User: The target is cytidine deaminase: MENKKLIEMAIEARDNSSYTPYSNFKVGAAVEMEDGSVYSGGNIEISSYSPTNCAERTAIFKAVSEGHREIKKIAIVSSGGETFPCGVCRQVIREFGKDVQIIIATTPEDYKVFTLEELLPHSFGPEDLGVKNV
The starting nanobody, numbered sequentially along the chain, is: DVQLVESGGGLVQPGGSLRLSCAASGDTSRIDYMGWYRQAPGKQRELVATIDRGGSPYYADSVKGRFTISRDNAKNTVYLQMNSLRPEDTAVYYCNALSSVAIGVMRAYWGQGTLVTVSS

Backbone model:
Amino acid sequence: MENKKLIEMAIEARDNSSYTPYSNFKVGAAVEMEDGSVYSGGNIEISSYSPTNCAERTAIFKAVSEGHREIKKIAIVSSGGETFPCGVCRQVIREFGKDVQIIIATTPEDYKVFTLEELLPHSFGPEDLGVKNV
Amino acid sequence: DVQLVESGGGLVQPGGSLRLSCAASGDTSRIDYMGWYRQAPGKQRELVATIDRGGSPYYADSVKGRFTISRDNAKNTVYLQMNSLRPEDTAVYYCNALSSVAIGVMRAYWGQGTLVTVSS
């Protein structure tokens, strides 16, 4: 999928699938899996805070729950400008893809692409526990 | 579910042409994108071209100006016209469709592939 189209899906999820009654800070994510299937999600805030789920994890866990295991690309967009994934979400992305393209977007036409290594250098992964083929 | 059947692969000399076809059947009403990927031996599958419902194409840089994607929505068929073929175009070509199956979910469907060999 073209990066512009993936970002458009992330924007739609930000605007229509987020639950942010406490902060009003909306994030959307869209993940393309290795087979080309795409899953999107918005951030989901919980009043006790710590169970709050990032847009990235919402999208990824939808895909993983359907049996997908390898992320090719992820697009992330917020209501507050350029937004990078938090450290927890970087580790979750690492679990399902070492060679992932991470797209940080403000509009479908205005984005930057990062590797996972650039955002989480020297990371721990499944191979460090003897698990192969994510 | 969507089923995809490719045809038109074969052996061709450098500088030659081939036309690939991919017919979609099953739940075709929700297909947003159709396209072609290719995989050479020992390499990763790579995007060649896509076309959306409205007929707007996208091409990988390596094929721009040589390949043309088109779509016949009435037949649920996508075509890849491949001109000025090079030995580097030798690969298995796979048809792909992305179908909107739920809000926030596009499912990918793949054909079995058709072999294109470009050699003297």

Expert: Every structure and binding outcome here is a computed prediction, and nothing is measured.

User: Is any binding penalty predicted from G104K? The binder's Gly104, in CDR3, hydrogen-bonds to target Ser40, including a backbone-to-backbone bond.

Expert: Yes, a large predicted penalty. The mutant has no reliable placement on the target, so its contacts are unknown. Glycine probably lets the backbone lie close to the strand carrying Ser40, where a long, charged lysine may be hard to accommodate.

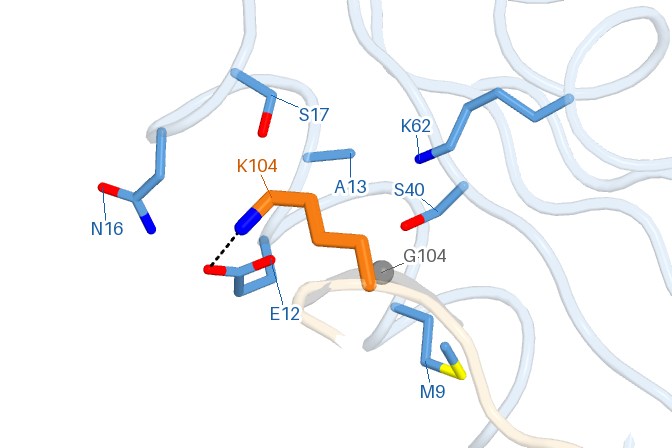
G104K near target Glu12, Ser17 and Ser40, with the old side chain gray, the new one orange and target residues blue. Throughout, dashed lines are the polar contacts of just the one model drawn; a bond that most other predictions lack is treated as absent in the text.

User: Is M106L a predicted upgrade over the running best for binding? Met106, in CDR3, rests against the target's helical Met9 and pairs its backbone with target Val38.

Expert: No, it's a large predicted downgrade, and the starting design stays. The complex is too uncertain to read. Leucine is also hydrophobic, but being shorter and branched, it may not reach Met9 as a flexible methionine does.

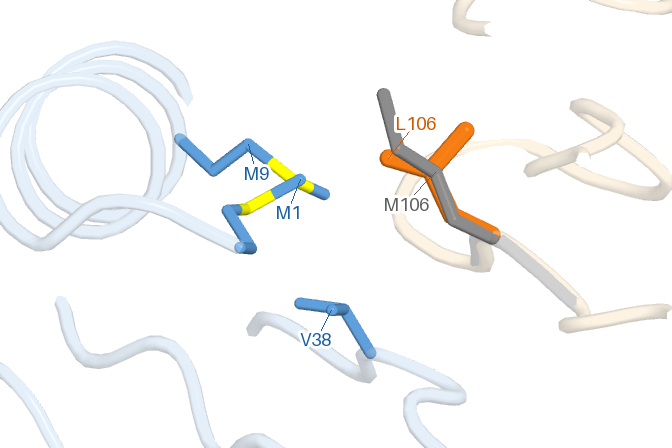
M106L beside target Met1, Met9 and Val38.

User: Would ordering M106Y, which replaces that same methionine, give me a better predicted binder than I have now?

Expert: Yes, a better binder by prediction, and it becomes the running best. Tyr106 keeps the Met9 contact and backbone pairing, leans on target Val38 and hydrogen-bonds to target Glu12. A ring tipped with a hydroxyl seems to suit a hydrophobic patch with an acid at its edge. Elsewhere, binder Asp32 gains a salt bridge to target Lys5, and binder Leu47 and Thr50 engage target Glu2, though Gly104 keeps only its backbone-to-backbone bond with Ser40.

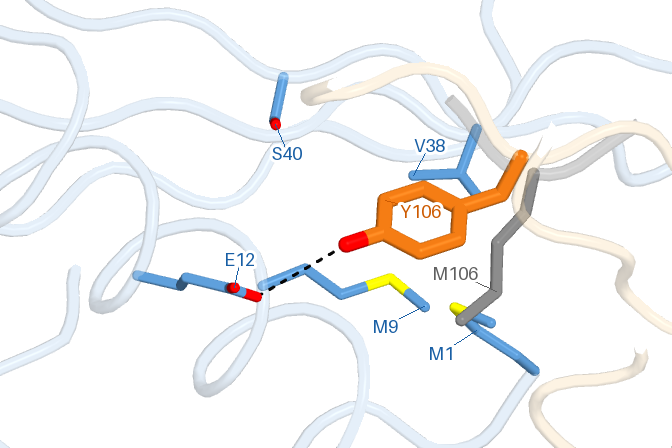
M106Y among target Met9, Glu12 and Val38.

User: Does A108T make the modelled binder–target association less stable? Ala108, in CDR3, sits against target Gly36 and hydrogen-bonds through its backbone to target Ser37.

Expert: Yes, the modelled association becomes less stable, so Ala108 stays. Threonine touches target Asp35, Gly36 and Ser37, but the hydrogen bond disappears, as does the Asp32–Lys5 salt bridge. Its branched side chain may push the backbone out of bonding position.

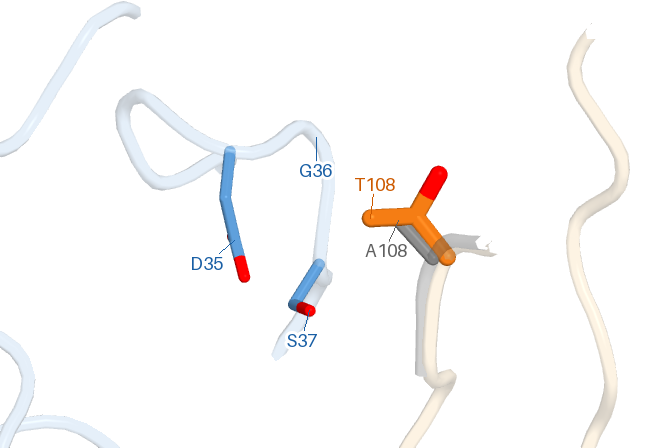
A108T next to target Asp35, Gly36 and Ser37.

User: Is any binding penalty expected from D32S/Y106M/A108P? Asp32, in CDR1, pairs with target Lys5, Tyr106 contacts target Met9, Glu12 and Val38, and Ala108 meets target Gly36 and Ser37.

Expert: Yes, a large expected penalty, with no trustworthy binding arrangement, so none is kept. Serine lacks the charge for a salt bridge, methionine lacks tyrosine's hydroxyl, and proline has no backbone NH to donate. Each could hurt, but their shares can't be separated.

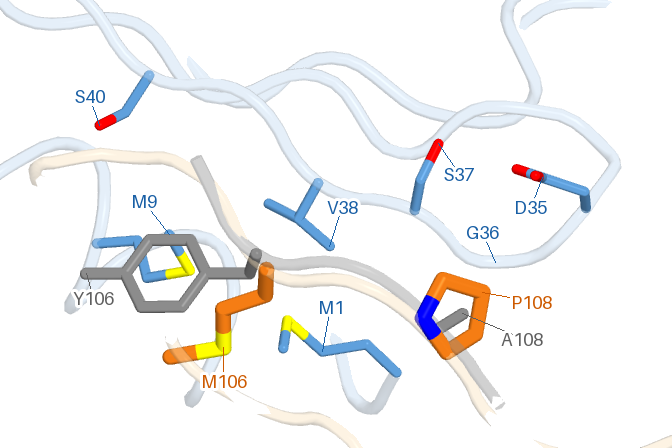
Y106M and A108P with target Met9, Gly36, Ser37 and Val38.

User: Is T50Y an upgrade over the running best for predicted binding? Thr50, in CDR2, hydrogen-bonds to target Glu2.

Expert: No, it's a predicted downgrade, and Thr50 stays. Tyrosine still bonds to Glu2 and also presses against Glu2 and Lys5. However, the Asp32–Lys5 salt bridge goes, binder Tyr33 leaves target Met1, and binder Leu47 leaves Glu2. The ring probably crowds its neighbors around the start of the target chain.

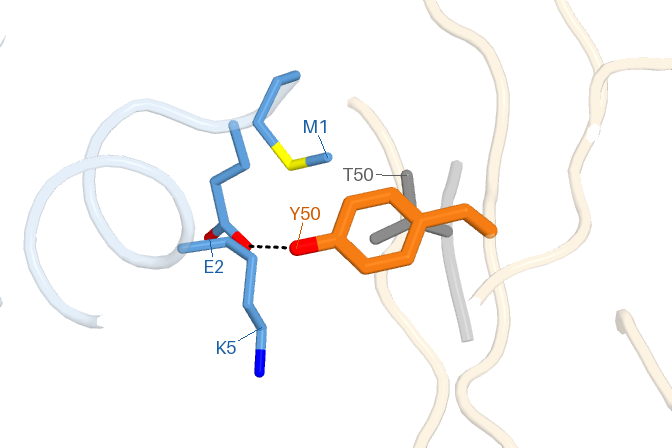
T50Y near target Met1, Glu2 and Lys5.

User: Would ordering Y33W/R53K/I103L give me a better binder, going by the predictions? Tyr33, in CDR1, now lies against target Met1. Arg53, in CDR2, has no lasting target contact, and Ile103, in CDR3, only grazes target Ser17 and Lys62.

Expert: Yes, a better predicted binder, and all three carry forward. Trp33 spans target Met1, Glu2 and Lys5 and hydrogen-bonds to Glu2, while Lys53 and Leu103 stay as uninvolved as their predecessors. Tryptophan's broad ring and NH donor offer a plausible explanation, but no mutant isolates its effect.

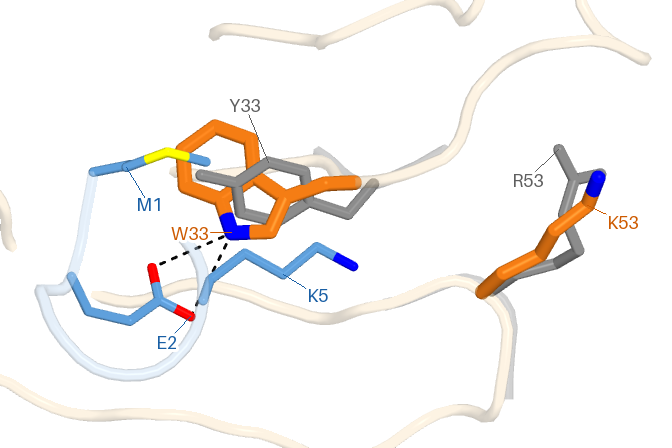
Y33W and R53K, shown with target Met1, Glu2 and Lys5.

User: Does Y58L/L103F/A108G make the predicted association less stable? Tyr58, in CDR2, leans on target Glu2, Leu103 skims target Ser17 and Lys62, and Ala108 meets target Gly36 and Ser37.

Expert: Yes, the predicted association becomes far less stable, and the running best stands. No dependable complex emerges. Losing the ring at 58, adding bulk at 103 or loosening the backbone at 108 could each contribute.

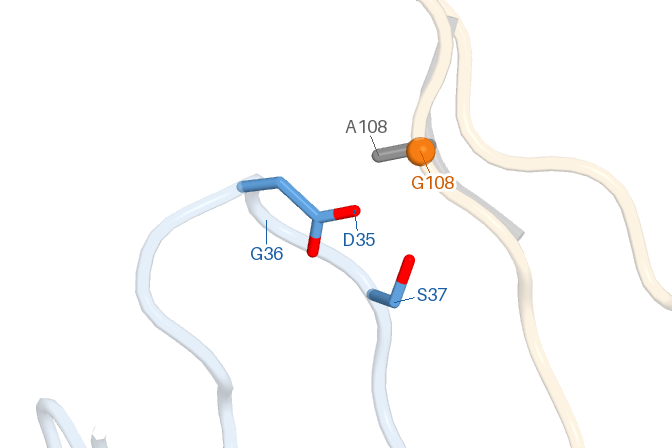
A108G beside target Asp35, Gly36 and Ser37.

User: Any computed binding penalty from L98I/L103V/G104E? Leu98, in CDR3, touches target Met1, Leu103 brushes target Ser17 and Lys62, and Gly104 pairs with the backbone of target Ser40.

Expert: Yes, a large computed penalty, so these are dropped. The binder's position is left unresolved. As with G104K, a long, charged residue replaces the glycine, which makes it a suspect, though the two β-branched substitutions may also matter.

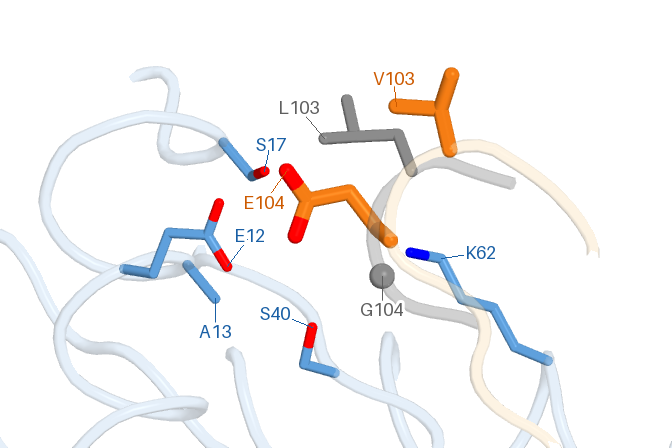
G104E and L103V laid onto the earlier design's pose, near target Glu12, Ser17, Ser40 and Lys62.

User: Is W33Y/T50K/L98V an expected upgrade over the running best for binding? Trp33 covers target Met1, Glu2 and Lys5, both it and Thr50 hydrogen-bond to Glu2, and Leu98 touches Met1.

Expert: No, it's a large expected downgrade, with no credible docking, and nothing is kept. Tyr33 is tolerated in earlier designs, so suspicion falls more on the other two. Lysine might complement Glu2 but could clash with or repel target Lys5, and valine may fall short of Met1.

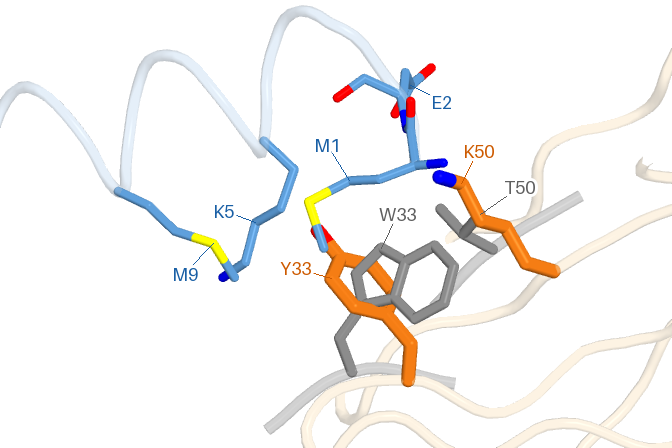
W33Y and T50K around target Met1, Glu2, Lys5 and Met9.

User: Would ordering V101I give me a better predicted binder than I have now? Val101, in CDR3, makes no consistent contact with the target.

Expert: No, a worse binder by prediction, so Val101 stays. Isoleucine makes no consistent contact either, and the contacts don't explain the loss.

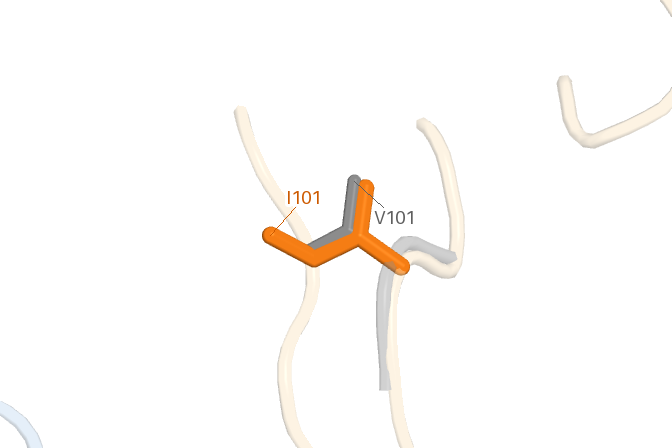
V101I, with no target residue close enough to be drawn.

User: Does G104Y/Y106H/A108P make the computed association less stable? Gly104 and Tyr106 pair with the backbones of target Ser40 and Val38, Tyr106 also reaches target Met9 and Glu12, and Ala108 meets target Gly36 and Ser37.

Expert: Yes, the computed association becomes far less stable, and the mutant is set aside. Tyr104 keeps its backbone pairing, touches target Glu12, Ala13, Asn16, Ser17 and Ser40, and bonds to the Asn16 backbone. His106 retains Met9 and its backbone pairing but loses the Glu12 bond and the packing against Val38. Pro108 touches Gly36 and Ser37 without the hydrogen bond. Binder Asp32 also lets go of Lys5, and Trp33 of Glu2. A large residue can apparently fit at 104, but its new contacts don't seem to offset the combined losses.

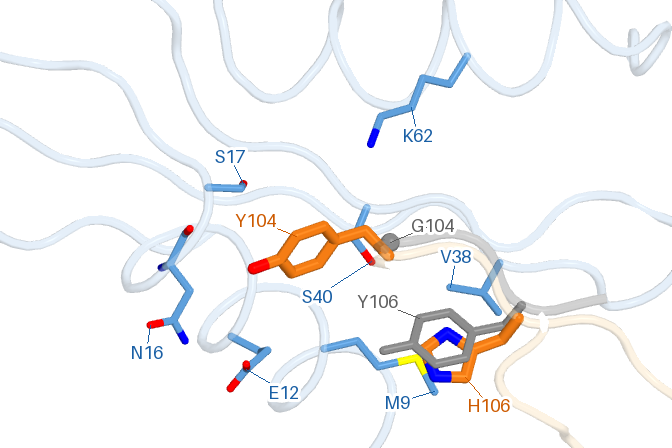
G104Y and Y106H among target Met9, Glu12, Asn16, Val38 and Ser40.

User: Is any binding penalty predicted from Y106V? Tyr106 lies across target Met9 and Val38 and bonds to Glu12 and the Val38 backbone.

Expert: Yes, a large predicted penalty, and Tyr106 stays. The mutant can't be placed with any certainty. Like leucine, valine is short and branched, which suggests that this position needs reach as well as hydrophobicity.

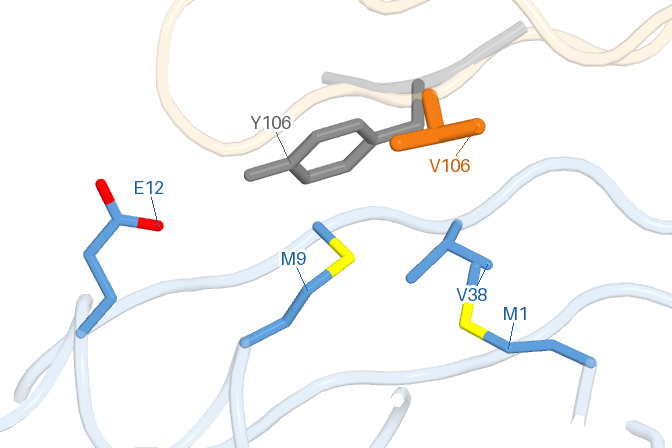
Y106V near target Met9, Glu12 and Val38.

User: Is L98N an upgrade over the running best for modelled binding? Leu98 rests on target Met1.

Expert: No, it's a modelled downgrade, so Leu98 stays. Asparagine trades Met1 for a hydrogen bond to the backbone of target Gly36. Binder Trp33 gains target Met9 and binder Trp110 settles against target Asp35, but Trp33 loses Glu2 and Thr50 no longer nestles against it. A hydrophobic partner for Met1 probably helps hold this region in place.

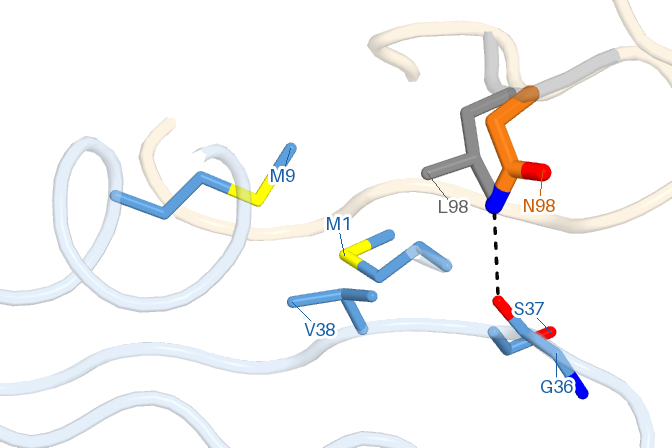
L98N with target Met1, Met9, Gly36 and Ser37.

User: Would ordering P57T give me a better binder, as predicted? Pro57, in CDR2, has no persistent target contact.

Expert: Yes, a better predicted binder, and it becomes the running best. Thr57 also stays off the target. Binder Asp52 gains a salt bridge to target Lys5, while coming near the like-charged target Glu8. Ala108 adds packing against Ser37, and Trp33 stops pressing on Glu2 but keeps its hydrogen bond. Removing proline may let CDR2 settle differently, an indirect effect.

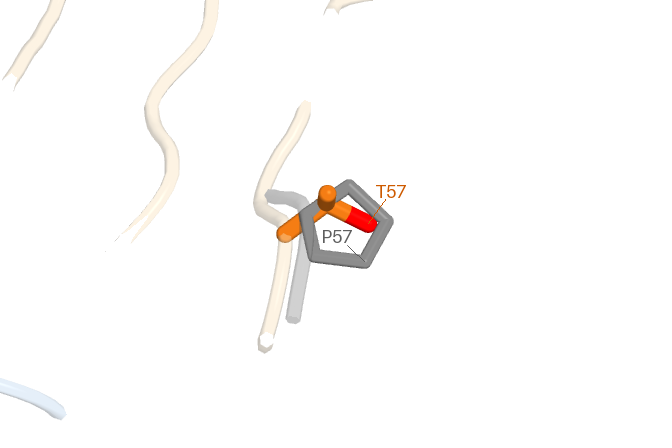
P57T, with no target residue near enough to be shown.

User: Which design is best overall, and what does this target want from a binder?

Expert: The best carries Y33W/R53K/P57T/I103L/M106Y. It is predicted to bind far better than the start, with a confidently modelled interface: DVQLVESGGGLVQPGGSLRLSCAASGDTSRIDWMGWYRQAPGKQRELVATIDKGGSTYYADSVKGRFTISRDNAKNTVYLQMNSLRPEDTAVYYCNALSSVALGVYRAYWGQGTLVTVSS

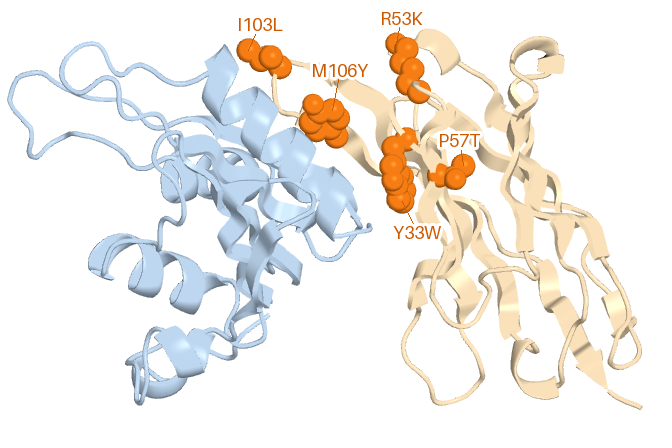
The whole final complex, with the target pale blue, the binder pale orange and side chains that differ from the start as orange spheres.

The predictions favor a CDR3 that runs along the target strand from Gly36 to Ser40, held by backbone hydrogen bonds from binder Gly104, Tyr106 and Ala108. They prefer glycine at 104, alanine at 108, and tyrosine at 106 to cover target Met9 and Val38 and reach Glu12. Binder Val105 against target Tyr39, Arg107 paired with target Glu66 and Trp110 bonded to the target Asp35 backbone complete this patch, though none is varied.

Around target Met1, Glu2 and Lys5, the favored design has a broad aromatic at 33, a small hydrogen-bonding threonine at 50 and hydrophobic leucine at 98, supported by binder Tyr37, Leu47 and Tyr58. The acidic binder residues Asp32 and Asp52 pair with Lys5. Away from the contacts, threonine is preferred to proline at 57, and valine to isoleucine at 101.

The predictions disfavor long, charged residues at 104, short, branched ones at 106, threonine and possibly proline at 108, a bulky ring at 50 and polar asparagine at 98. They also caution against adding local contacts at the cost of existing hydrogen bonds and salt bridges.